# A nanobody against Csm2, one candidate at a time

The target was the CRISPR system Cms protein Csm2, with this sequence: MSNGGLPKIVFWADEKAEMINPDLFSTVAEAWAKKIKEVGKIAKDKNKISQIRKFYDEVLLFSDRVKNEDQFKKMLPYLKMLNAKAAYADGRNHITKEFKDFIQDCVSLVNTKKDFDIFVKFFEAFMGFYRYYDELFDRRMRR

The nanobody we started from had this sequence: QVQLQESGGGLVQPGGSLRLSCAASGTSLLGLVLGWYRQAPGKERELVASILSSGRTDYAESVEGRFTISRDNVKNTLYLQMNSLKPEDTAMYYCRDFIRNSWGQGTQVTVSS

Predicted starting complex, target first:
């Protein structure tokens, strides 16, 4: 009720040791992907994979352009514009609050090139689970 | 660079068994979301079995109790053990990596007298 059962998104288990959260690309990515797909179906088919992929594709475009810390610093303001794009998509009823929160939470954690690299991989894992649950729910809806 | 290669298909009599393999090269299967699909002539490709990074599995109703998906992280190979095969299991079988959205080329399974 007061929580959606979603795990907190945390990139680092120990940043100084460069230890990534061991659950990030598995349990965390799955929980968010499953929930976002579920609530989208309940909300009259919001969070369509085509809407979600627009955000992922933009992150990939940033990844292609950002090869070092100097380039990252120059591009960070534009990465943070994803928050405005999510708010706009939410206001247009294309996505739910849960996906907007996903974007805002992730972007808030990205302060360095190393953070950004983790975000890219986390979003990739999220998309994999999202494709999986999209397939699973689509299969059951055809009955 | 990621390549998936299925093998183990063939001709088998009703009631028989086969084990399909999906070998990965260029990447580890550890931590991935993986599935087996099948496509019979004239039908849509369908997901028949999946295994999550956690080890949790899911099966289509038509194969539950007969098929078992598993993963060997040492051999970097995904498996589909198919028991009690029926003629309606005849199809091209494909493995899929959901994370990278990658597919194998397929292996034919034919269940016929």
């Amino acid at each position: 009720m007061s929580n959606g059962g979603l795990p907190k998104i945390v990139f680092w288990a120990d940043e100084k040791a460069e230890m990534i959260n061991p659950d990030l690309f598995s349990t965390v990515a799955e929980a968010w992907a499953k929930k976002i797909k579920e609530v989208g179906k309940i909300a009259k088919d919001k969070n369509k994979i085509s809407q979600i992929r627009k955000f992922y594709d933009e992150v990939l475009l940033f990844s292609d352009r950002v090869k070092n810390e100097d380039q990252f610093k120059k591009m960070l303001p534009y990465l943070k514009m994803l928050n405005a794009k999510a708010a706009y998509a939410d206001g247009r009823n294309h996505i739910t609050k849960e996906f907007k929160d996903f974007i805002q939470d992730c972007v808030s954690l990205v302060n360095t090139k190393k953070d950004f690299d983790i975000f890219v991989k986390f979003f990739e894992a999220f998309m994999g689970f999202y494709r999986y649950y999209d397939e699973l729910f689509d299969r059951r809806m055809r009955r | 660079q990621v390549q998936l290669q299925e093998s183990g298909g063939g001709l088998v009599q009703p009631g028989g068994s086969l084990r399909l393999s999906c070998a990965a090269s260029g990447t580890s299967l550890l931590g991935l979301v993986l599935g087996w699909y099948r496509q019979a002539p004239g039908k849509e490709r369908e997901l028949v079995a999946s295994i999550l990074s956690s080890g949790r599995t899911d099966y289509a109703e038509s194969v539950e109790g007969r098929f078992t998906i598993s993963r060997d992280n040492v051999k970097n190979t995904l498996y589909l053990q198919m028991n009690s095969l029926k003629p309606e299991d005849t199809a091209m079988y494909y493995c899929r990596d959901f994370i990278r959205n990658s597919w194998g080329q397929g292996t034919q399974v034919t269940v016929s007298s």

Every structure here, and every gain, loss or tie, was computed rather than measured at the bench.

1. The first candidate carried L52W, I99Y and R100V. Next to the baseline, which was still the starting design, this variant was predicted to bind the target far worse. Residues are numbered straight along each chain. In the baseline, the binder's L52, in CDR2, lay against the target's Y132. I99, in CDR3, nestled against the target's E124, A125 and G128, and its backbone hydrogen-bonded to R131. R100 only grazed E124. The model found no trustworthy placement for the variant, so its new contacts can't be read. The added aromatic bulk at 52 and 99 may have been hard to fit. The baseline stayed.

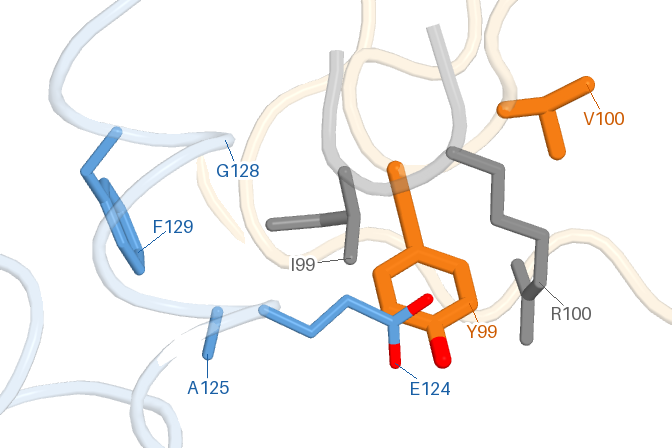
Close-up of I99Y and R100V laid onto the baseline's pose, with old side chains gray, new ones orange and the target's E124, A125, G128 and F129 blue. Each close-up shows one of several predicted models, with close polar atoms joined by dashes; a bond that most other predictions lack is treated as absent in the text.

2. Next came L52R with I99Q. With this pair, predicted binding weakened by a large margin. The same two binder positions were involved: L52 against the target's Y132, and I99 against the E124, A125 and G128 patch. Both mutations swapped a greasy side chain for a polar one, and at 52 for a charged one. That probably suited these contacts poorly, though again the model gave no reliable pose to confirm it. The starting design remained the baseline.

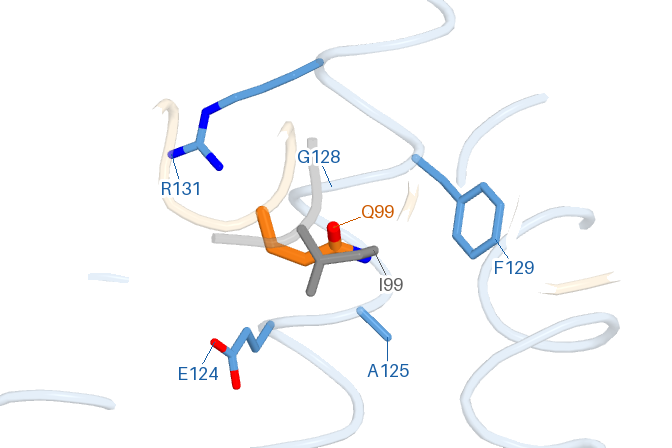
Close-up of I99Q beside the target's E124, A125, G128, F129 and R131.

3. The third candidate paired L52V with F98H. It showed much reduced binding to the target in the predictions. F98, in the binder's CDR3, rested on the target's G128, R131 and Y132, while its backbone hydrogen-bonded to R131. Histidine is smaller and more polar than phenylalanine, and valine is shorter than leucine, so both mutations may have cost greasy contact. With no dependable pose, the two effects couldn't be separated. The baseline did not change.

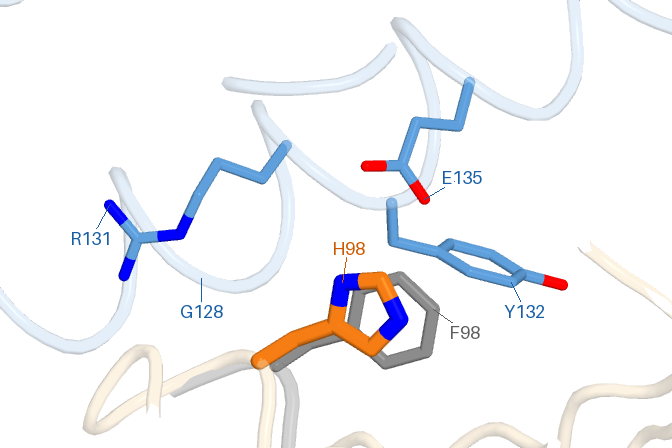
Close-up of F98H beside the target's G128, R131, Y132 and E135.

4. Then V33I, R100S and N101D were combined. If these three are made, binding to the target is predicted to be better. In CDR1, I33 kept V33's contacts with the target's F129 and Y132 and added G128. In CDR3, S100 gave up only the faint touch on E124, and D101 still lay against R131, now with a negative charge beside a positive one. That charge match is a plausible help, but the three mutations weren't tested apart. The binder's L29 also gained contact with F25 and E124, while D58 lost its salt bridge with R140. This candidate became the new baseline.

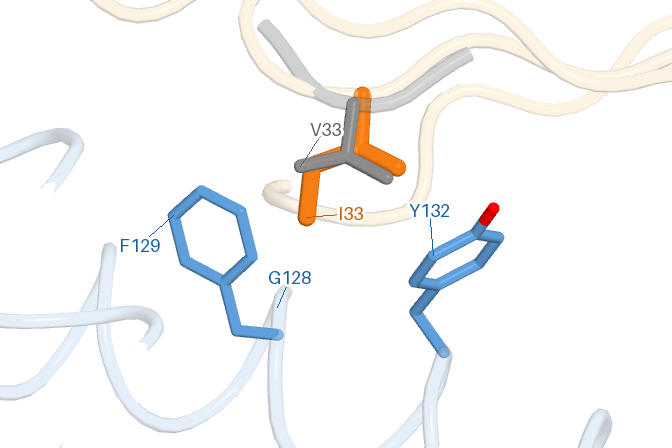
Close-up of V33I beside the target's G128, F129 and Y132.

5. On that design, Y59E and D101W were tried. The pair left the nanobody a far weaker binder by prediction. Y59, in CDR2, had only brushed the target's R139, and E59 did the same. W101 still lay against R131, but without aspartate's negative charge, which may have mattered next to an arginine. The pose also shifted: the binder's L29 lost F25 and E124, and L47 lost E135, while F98 picked up E135. The baseline was kept.

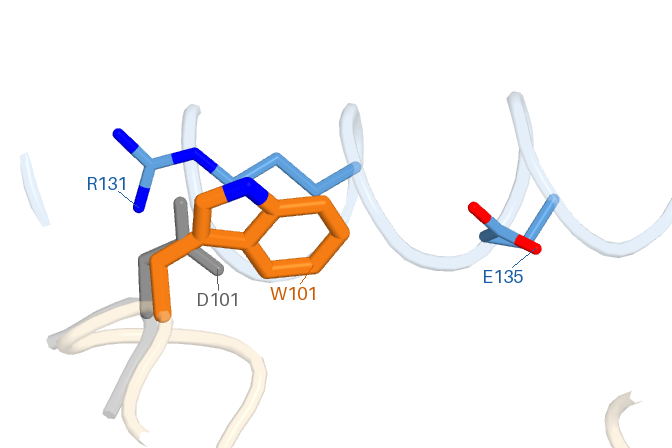
Close-up of D101W beside the target's R131 and E135.

6. This candidate held L32I, I33Y and L52W. Next to the baseline, it was predicted to bind the target far worse. L32 had only skimmed the target's F25 and A125. I33 sat against G128, F129 and Y132, and L52 against F129 and Y132. Two large aromatic side chains going into neighboring contacts may have been too much bulk, but the model offered no firm pose to show where they went. The baseline carried on unchanged.

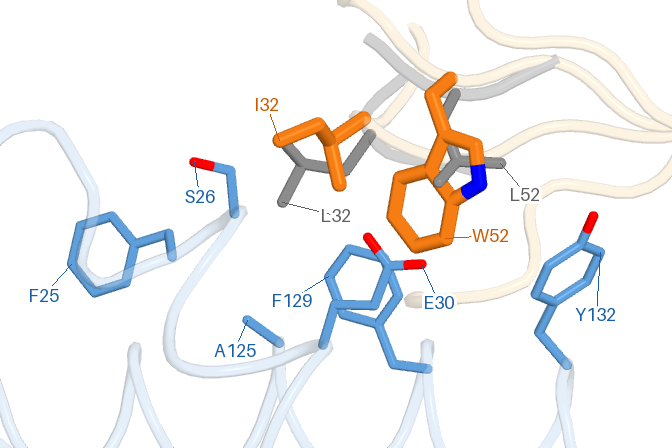
Close-up of L32I and L52W laid onto the baseline's pose, beside the target's F25, S26, E30, A125, F129 and Y132.

7. Here the mutations were R56E and I99F. With both in place, predicted binding weakened sharply. The binder's R56, in CDR2, had formed a salt bridge with the target's E30 and a hydrogen bond to Y133. E56 kept neither, as one would expect when an acid replaces a base opposite another acid. F99 held the backbone bond to R131 but traded E124 for F129. D58 regained its salt bridge with R140, which evidently didn't compensate. The baseline stood.

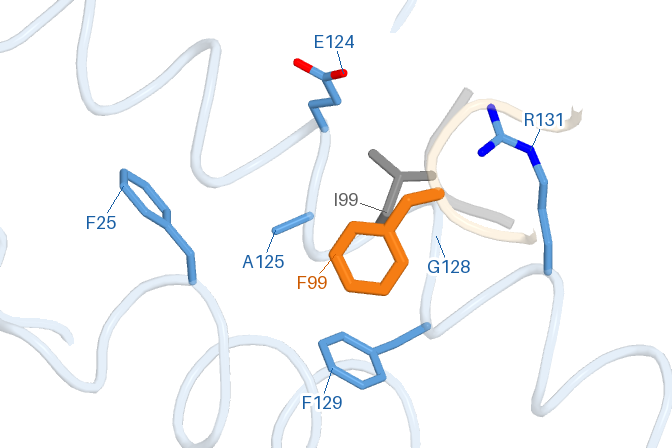
Close-up of I99F beside the target's F25, E124, A125, G128, F129 and R131.

8. L29Y and I33V went in together. This variant showed essentially unchanged binding to the target in the predictions. L29 had touched the target's F25, K121 and E124, and Y29 touched nothing steadily. V33 kept F129 and Y132 but lost G128. The simplest inference is that these contacts at the edge of CDR1 add little, although two opposing effects could also have cancelled. With no gain, the baseline was retained.

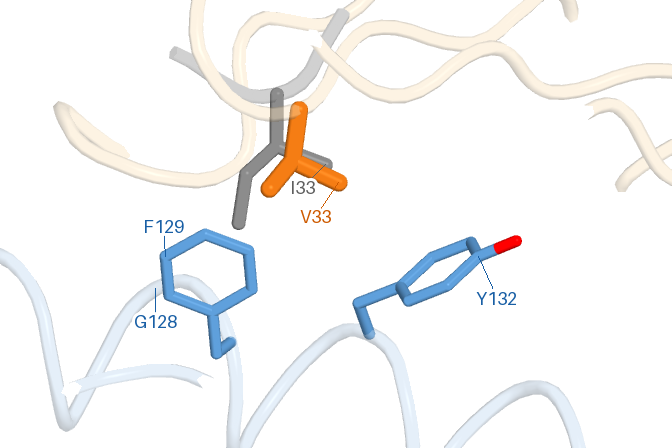
Close-up of I33V beside the target's G128, F129 and Y132.

9. Another trio followed: L29N, I33E and R96K. If it is made, binding to the target is predicted to be much poorer. I33 was the greasy contact with the target's G128, F129 and Y132, and a glutamate there brings a charge where a hydrophobic side chain had been. R96, in CDR3, sat close to the target's R131, an unfavorable pairing of like charges that lysine would not relieve. No credible pose emerged, so the blame stays shared. The baseline was untouched.

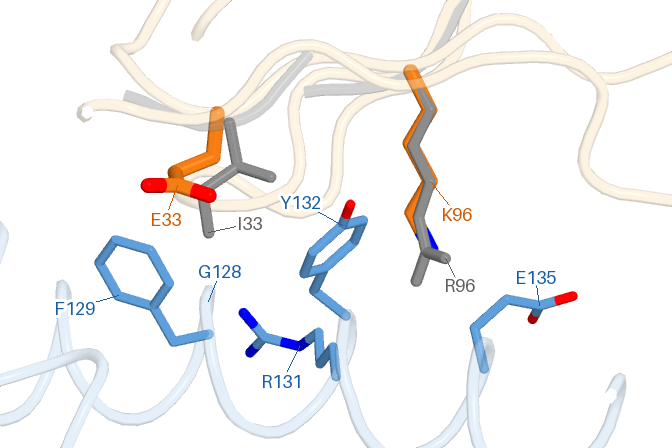
Close-up of I33E and R96K laid onto the baseline's pose, beside the target's G128, F129, R131, Y132 and E135.

10. L29R, Y59H and F98L came next. Together they left the nanobody a much weaker binder, as modelled. R29 lost L29's contacts, but so had Y29 without a penalty, so that loss alone is a poor explanation. H59 gained a backbone-to-backbone hydrogen bond with the target's R142. L98 kept F98's listed contacts with R131 and Y132, though it lacks the aromatic ring. Elsewhere, S50 lost its hydrogen bond to Y132. The contacts don't settle the cause, and the baseline held.

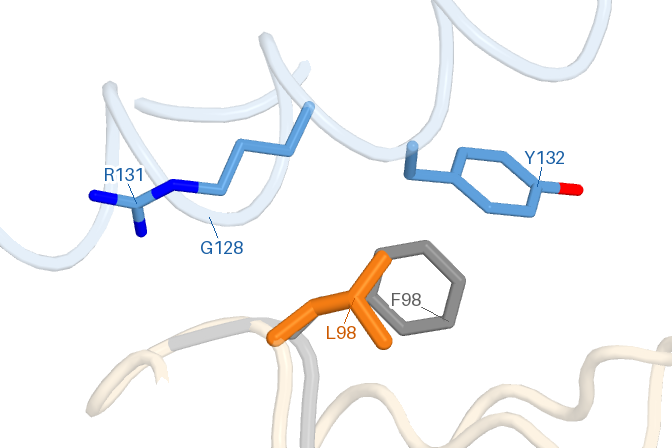
Close-up of F98L beside the target's G128, R131 and Y132.

11. The next candidate had D58N and Y59G. Next to the baseline, it was predicted to bind the target far worse. The binder's D58, in CDR2, had a salt bridge with the target's R139. Asparagine has no charge to offer, and N58 merely brushed Y132 and L136. G59 lost even Y59's light touch on R139. The pose moved too, costing L29 its contacts with F25 and E124, and I99 its contact with A125. Losing the salt bridge is the likeliest contributor. The baseline remained in place.

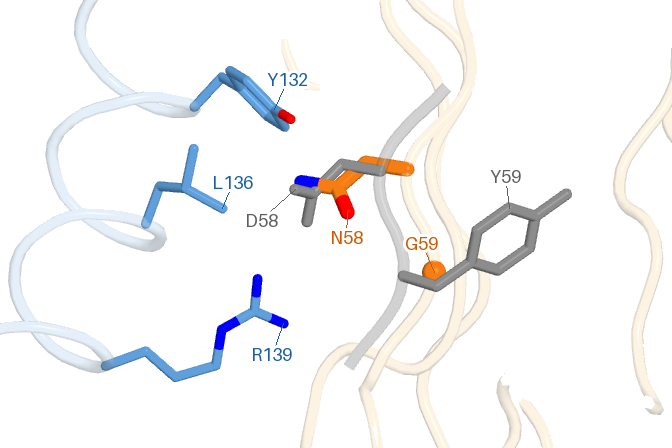
Close-up of D58N and Y59G beside the target's Y132, L136 and R139.

12. L32G and S54D were made as a pair. With them, predicted binding improved. The contacts don't explain why. L32 had only grazed the target's F25 and A125, and G32 touched nothing steadily. Position 54, in CDR2, had no steady contact before or after. L29 even lost F25 and E124, and I99 lost A125. At most, the result suggests that a leucine at 32 wasn't needed. This candidate became the new baseline, keeping I33, S100 and D101.

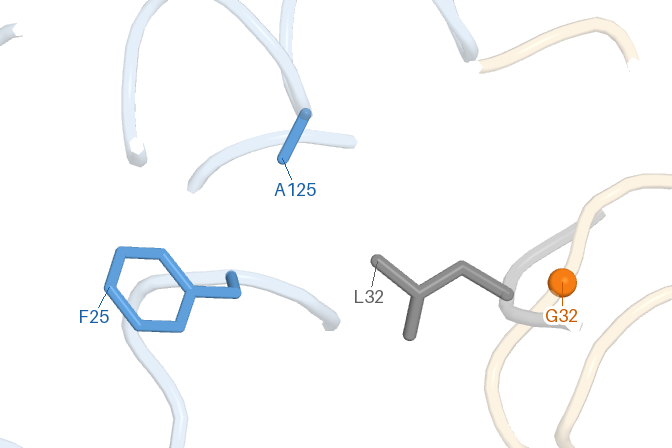
Close-up of L32G beside the target's F25 and A125.

13. L29I and L30S were tested on the updated design. The variant showed about the same predicted binding to the target. Neither CDR1 position had a steady target contact in this baseline, and neither gained one. A change of shape at 29 and a switch from greasy to polar at 30 would be expected to matter little so far from the target's side chains. The baseline was not replaced.

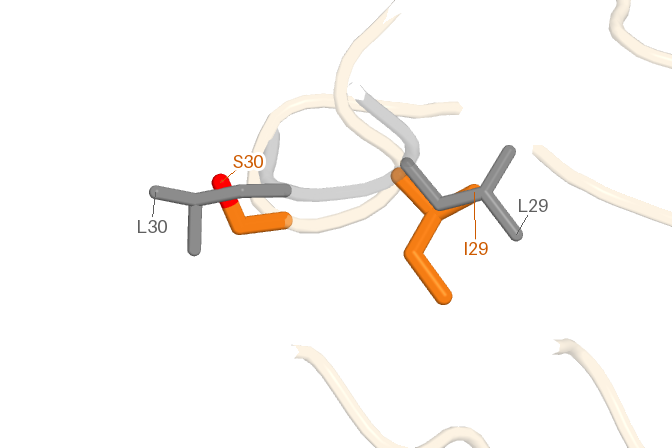
Close-up of L29I and L30S, with no target residue close enough to be drawn.

14. This time D58I was joined by I99F. If both are made, binding to the target is predicted to be far poorer. I58 can't form D58's salt bridge with the target's R139, and it only brushed Y132 and L136. F99 kept the backbone bond to R131 but exchanged E124 for A125, G128 and F129. The binder's framework residue Y37 also lost its hydrogen bond to E135. The missing charge at 58 probably hurt, but F99 may share the cost. The baseline was kept as it was.

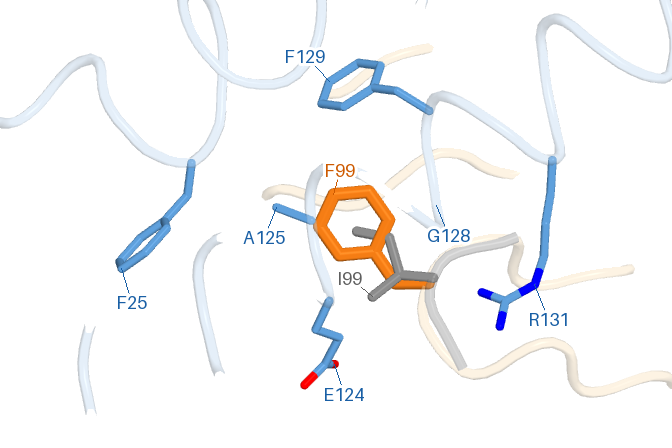
Close-up of I99F beside the target's F25, E124, A125, G128, F129 and R131.

15. R56K and F98Y made up the next candidate. They left the nanobody a far weaker binder in the computed ranking. Lysine keeps arginine's positive charge, yet K56 lost the salt bridge with the target's E30 and made no steady contact, perhaps because its side chain is shaped differently. Y98 preserved every listed contact of F98. D58 added a salt bridge with R140, while Y37 lost its hydrogen bond to E135. The baseline survived.

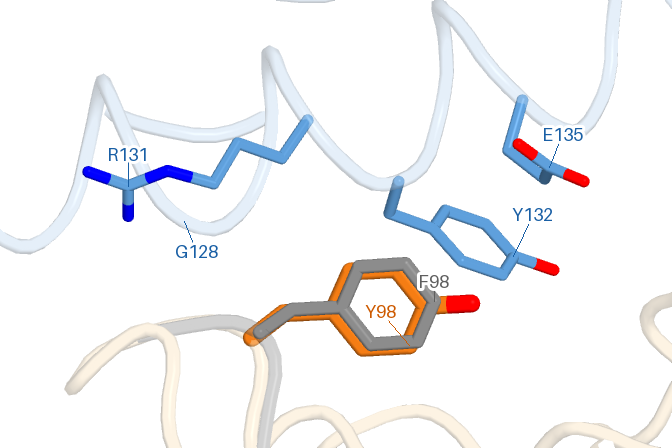
Close-up of F98Y beside the target's G128, R131, Y132 and E135.

16. Three mutations, D58N, F98Y and I99T, were combined. Next to the baseline, the variant was predicted to bind the target worse, a plain loss rather than a large one. Y98 and T99 kept their predecessors' listed contacts, including both backbone bonds to the target's R131. N58, however, swapped the salt bridge with R139 for contact with L136. The pose shifted, and E44's salt bridge with R142 and S50's hydrogen bond to Y132 disappeared. Lost charge pairing is the reasonable suspect. The baseline stayed.

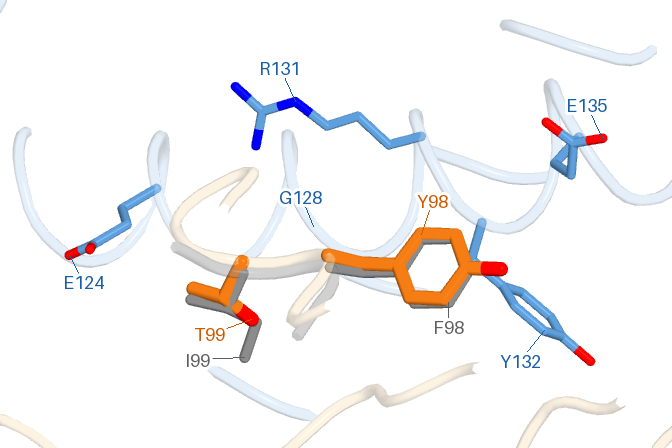
Close-up of F98Y and I99T beside the target's E124, G128, R131, Y132 and E135.

17. F98L, I99L and D101P all fell within CDR3. With these mutations, predicted binding weakened greatly. In the baseline, F98 covered the target's G128, R131 and Y132, I99 met E124, and D101 both touched R131 and formed a salt bridge with it. Proline has no charge to keep that bridge, and it is also a rigid residue in a loop. The model gave no pose worth trusting, so the three contributions stay tangled. The baseline was unchanged.

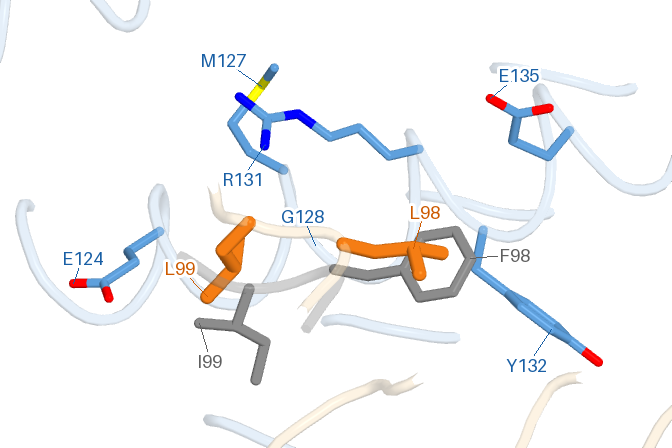
Close-up of F98L and I99L beside the target's E124, M127, G128, R131, Y132 and E135.

18. S50F, F98Y and I99V formed another candidate. It showed far weaker predicted binding to the target. The binder's S50, in CDR2, had hydrogen-bonded to the target's Y132 and lain against it. Phenylalanine is much larger and can't make a side-chain hydrogen bond, which may be the main problem, since Y98 had kept its contacts in earlier candidates. Without a reliable pose, that is only an inference. The baseline was not displaced.

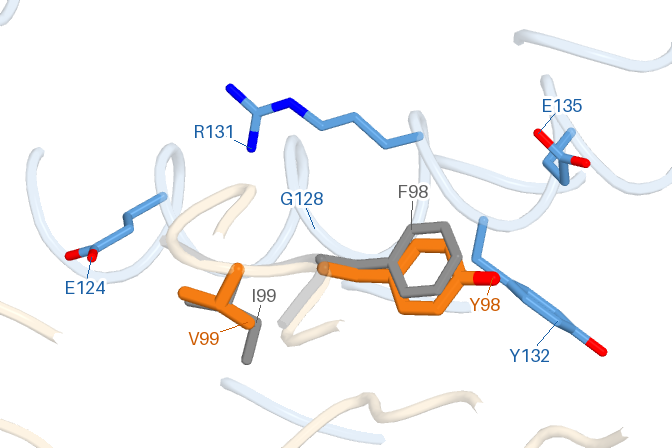
Close-up of F98Y and I99V beside the target's E124, G128, R131, Y132 and E135.

That makes the candidate with L32G and S54D, built on V33I, R100S and N101D, the best overall, and it is predicted to bind better than the starting design. Its sequence is: QVQLQESGGGLVQPGGSLRLSCAASGTSLLGGILGWYRQAPGKERELVASILSDGRTDYAESVEGRFTISRDNVKNTLYLQMNSLKPEDTAMYYCRDFISDSWGQGTQVTVSS

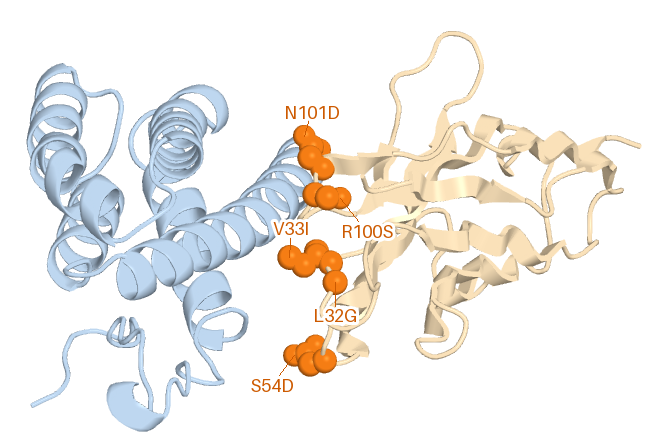
The whole final complex, with the target pale blue, the binder pale orange and the side chains that differ from the start shown as orange spheres.

So what does this target want from a binder? The predictions favor a greasy center with charges matched around it. At the center, F98 and I99 meet the target's helix around E124 to Y132, and their backbones both bond to R131. No replacement at either position came with a gain, but every one was tested alongside other mutations, so phenylalanine and isoleucine are the safe choices rather than proven necessities. L52 is similar: tryptophan, arginine and valine all appeared only in candidates that lost a reliable pose. Position 33 favors a modest aliphatic side chain. Isoleucine came in with a gain and valine with a tie, while tyrosine and glutamate appeared in large losses.

Around that center, the predictions favor an acid at 58 for the target's R139, an arginine at 56 for E30, and an acid at 101 for R131. Removing the charge at 58 accompanied a loss every time, and even lysine at 56 came with a large one. A small polar serine at 50 suits Y132. On the framework, Y37 and L47 meet E135, and E44 pairs with R142, though none of these was mutated.

The outer part of CDR1 looks more forgiving. Positions 29 and 30 tolerated some changes, and glycine at 32 came with a gain. What to avoid, on these predictions, is reversing or erasing the matched charges, putting charge at 33, and crowding 50 or 52 with large aromatics.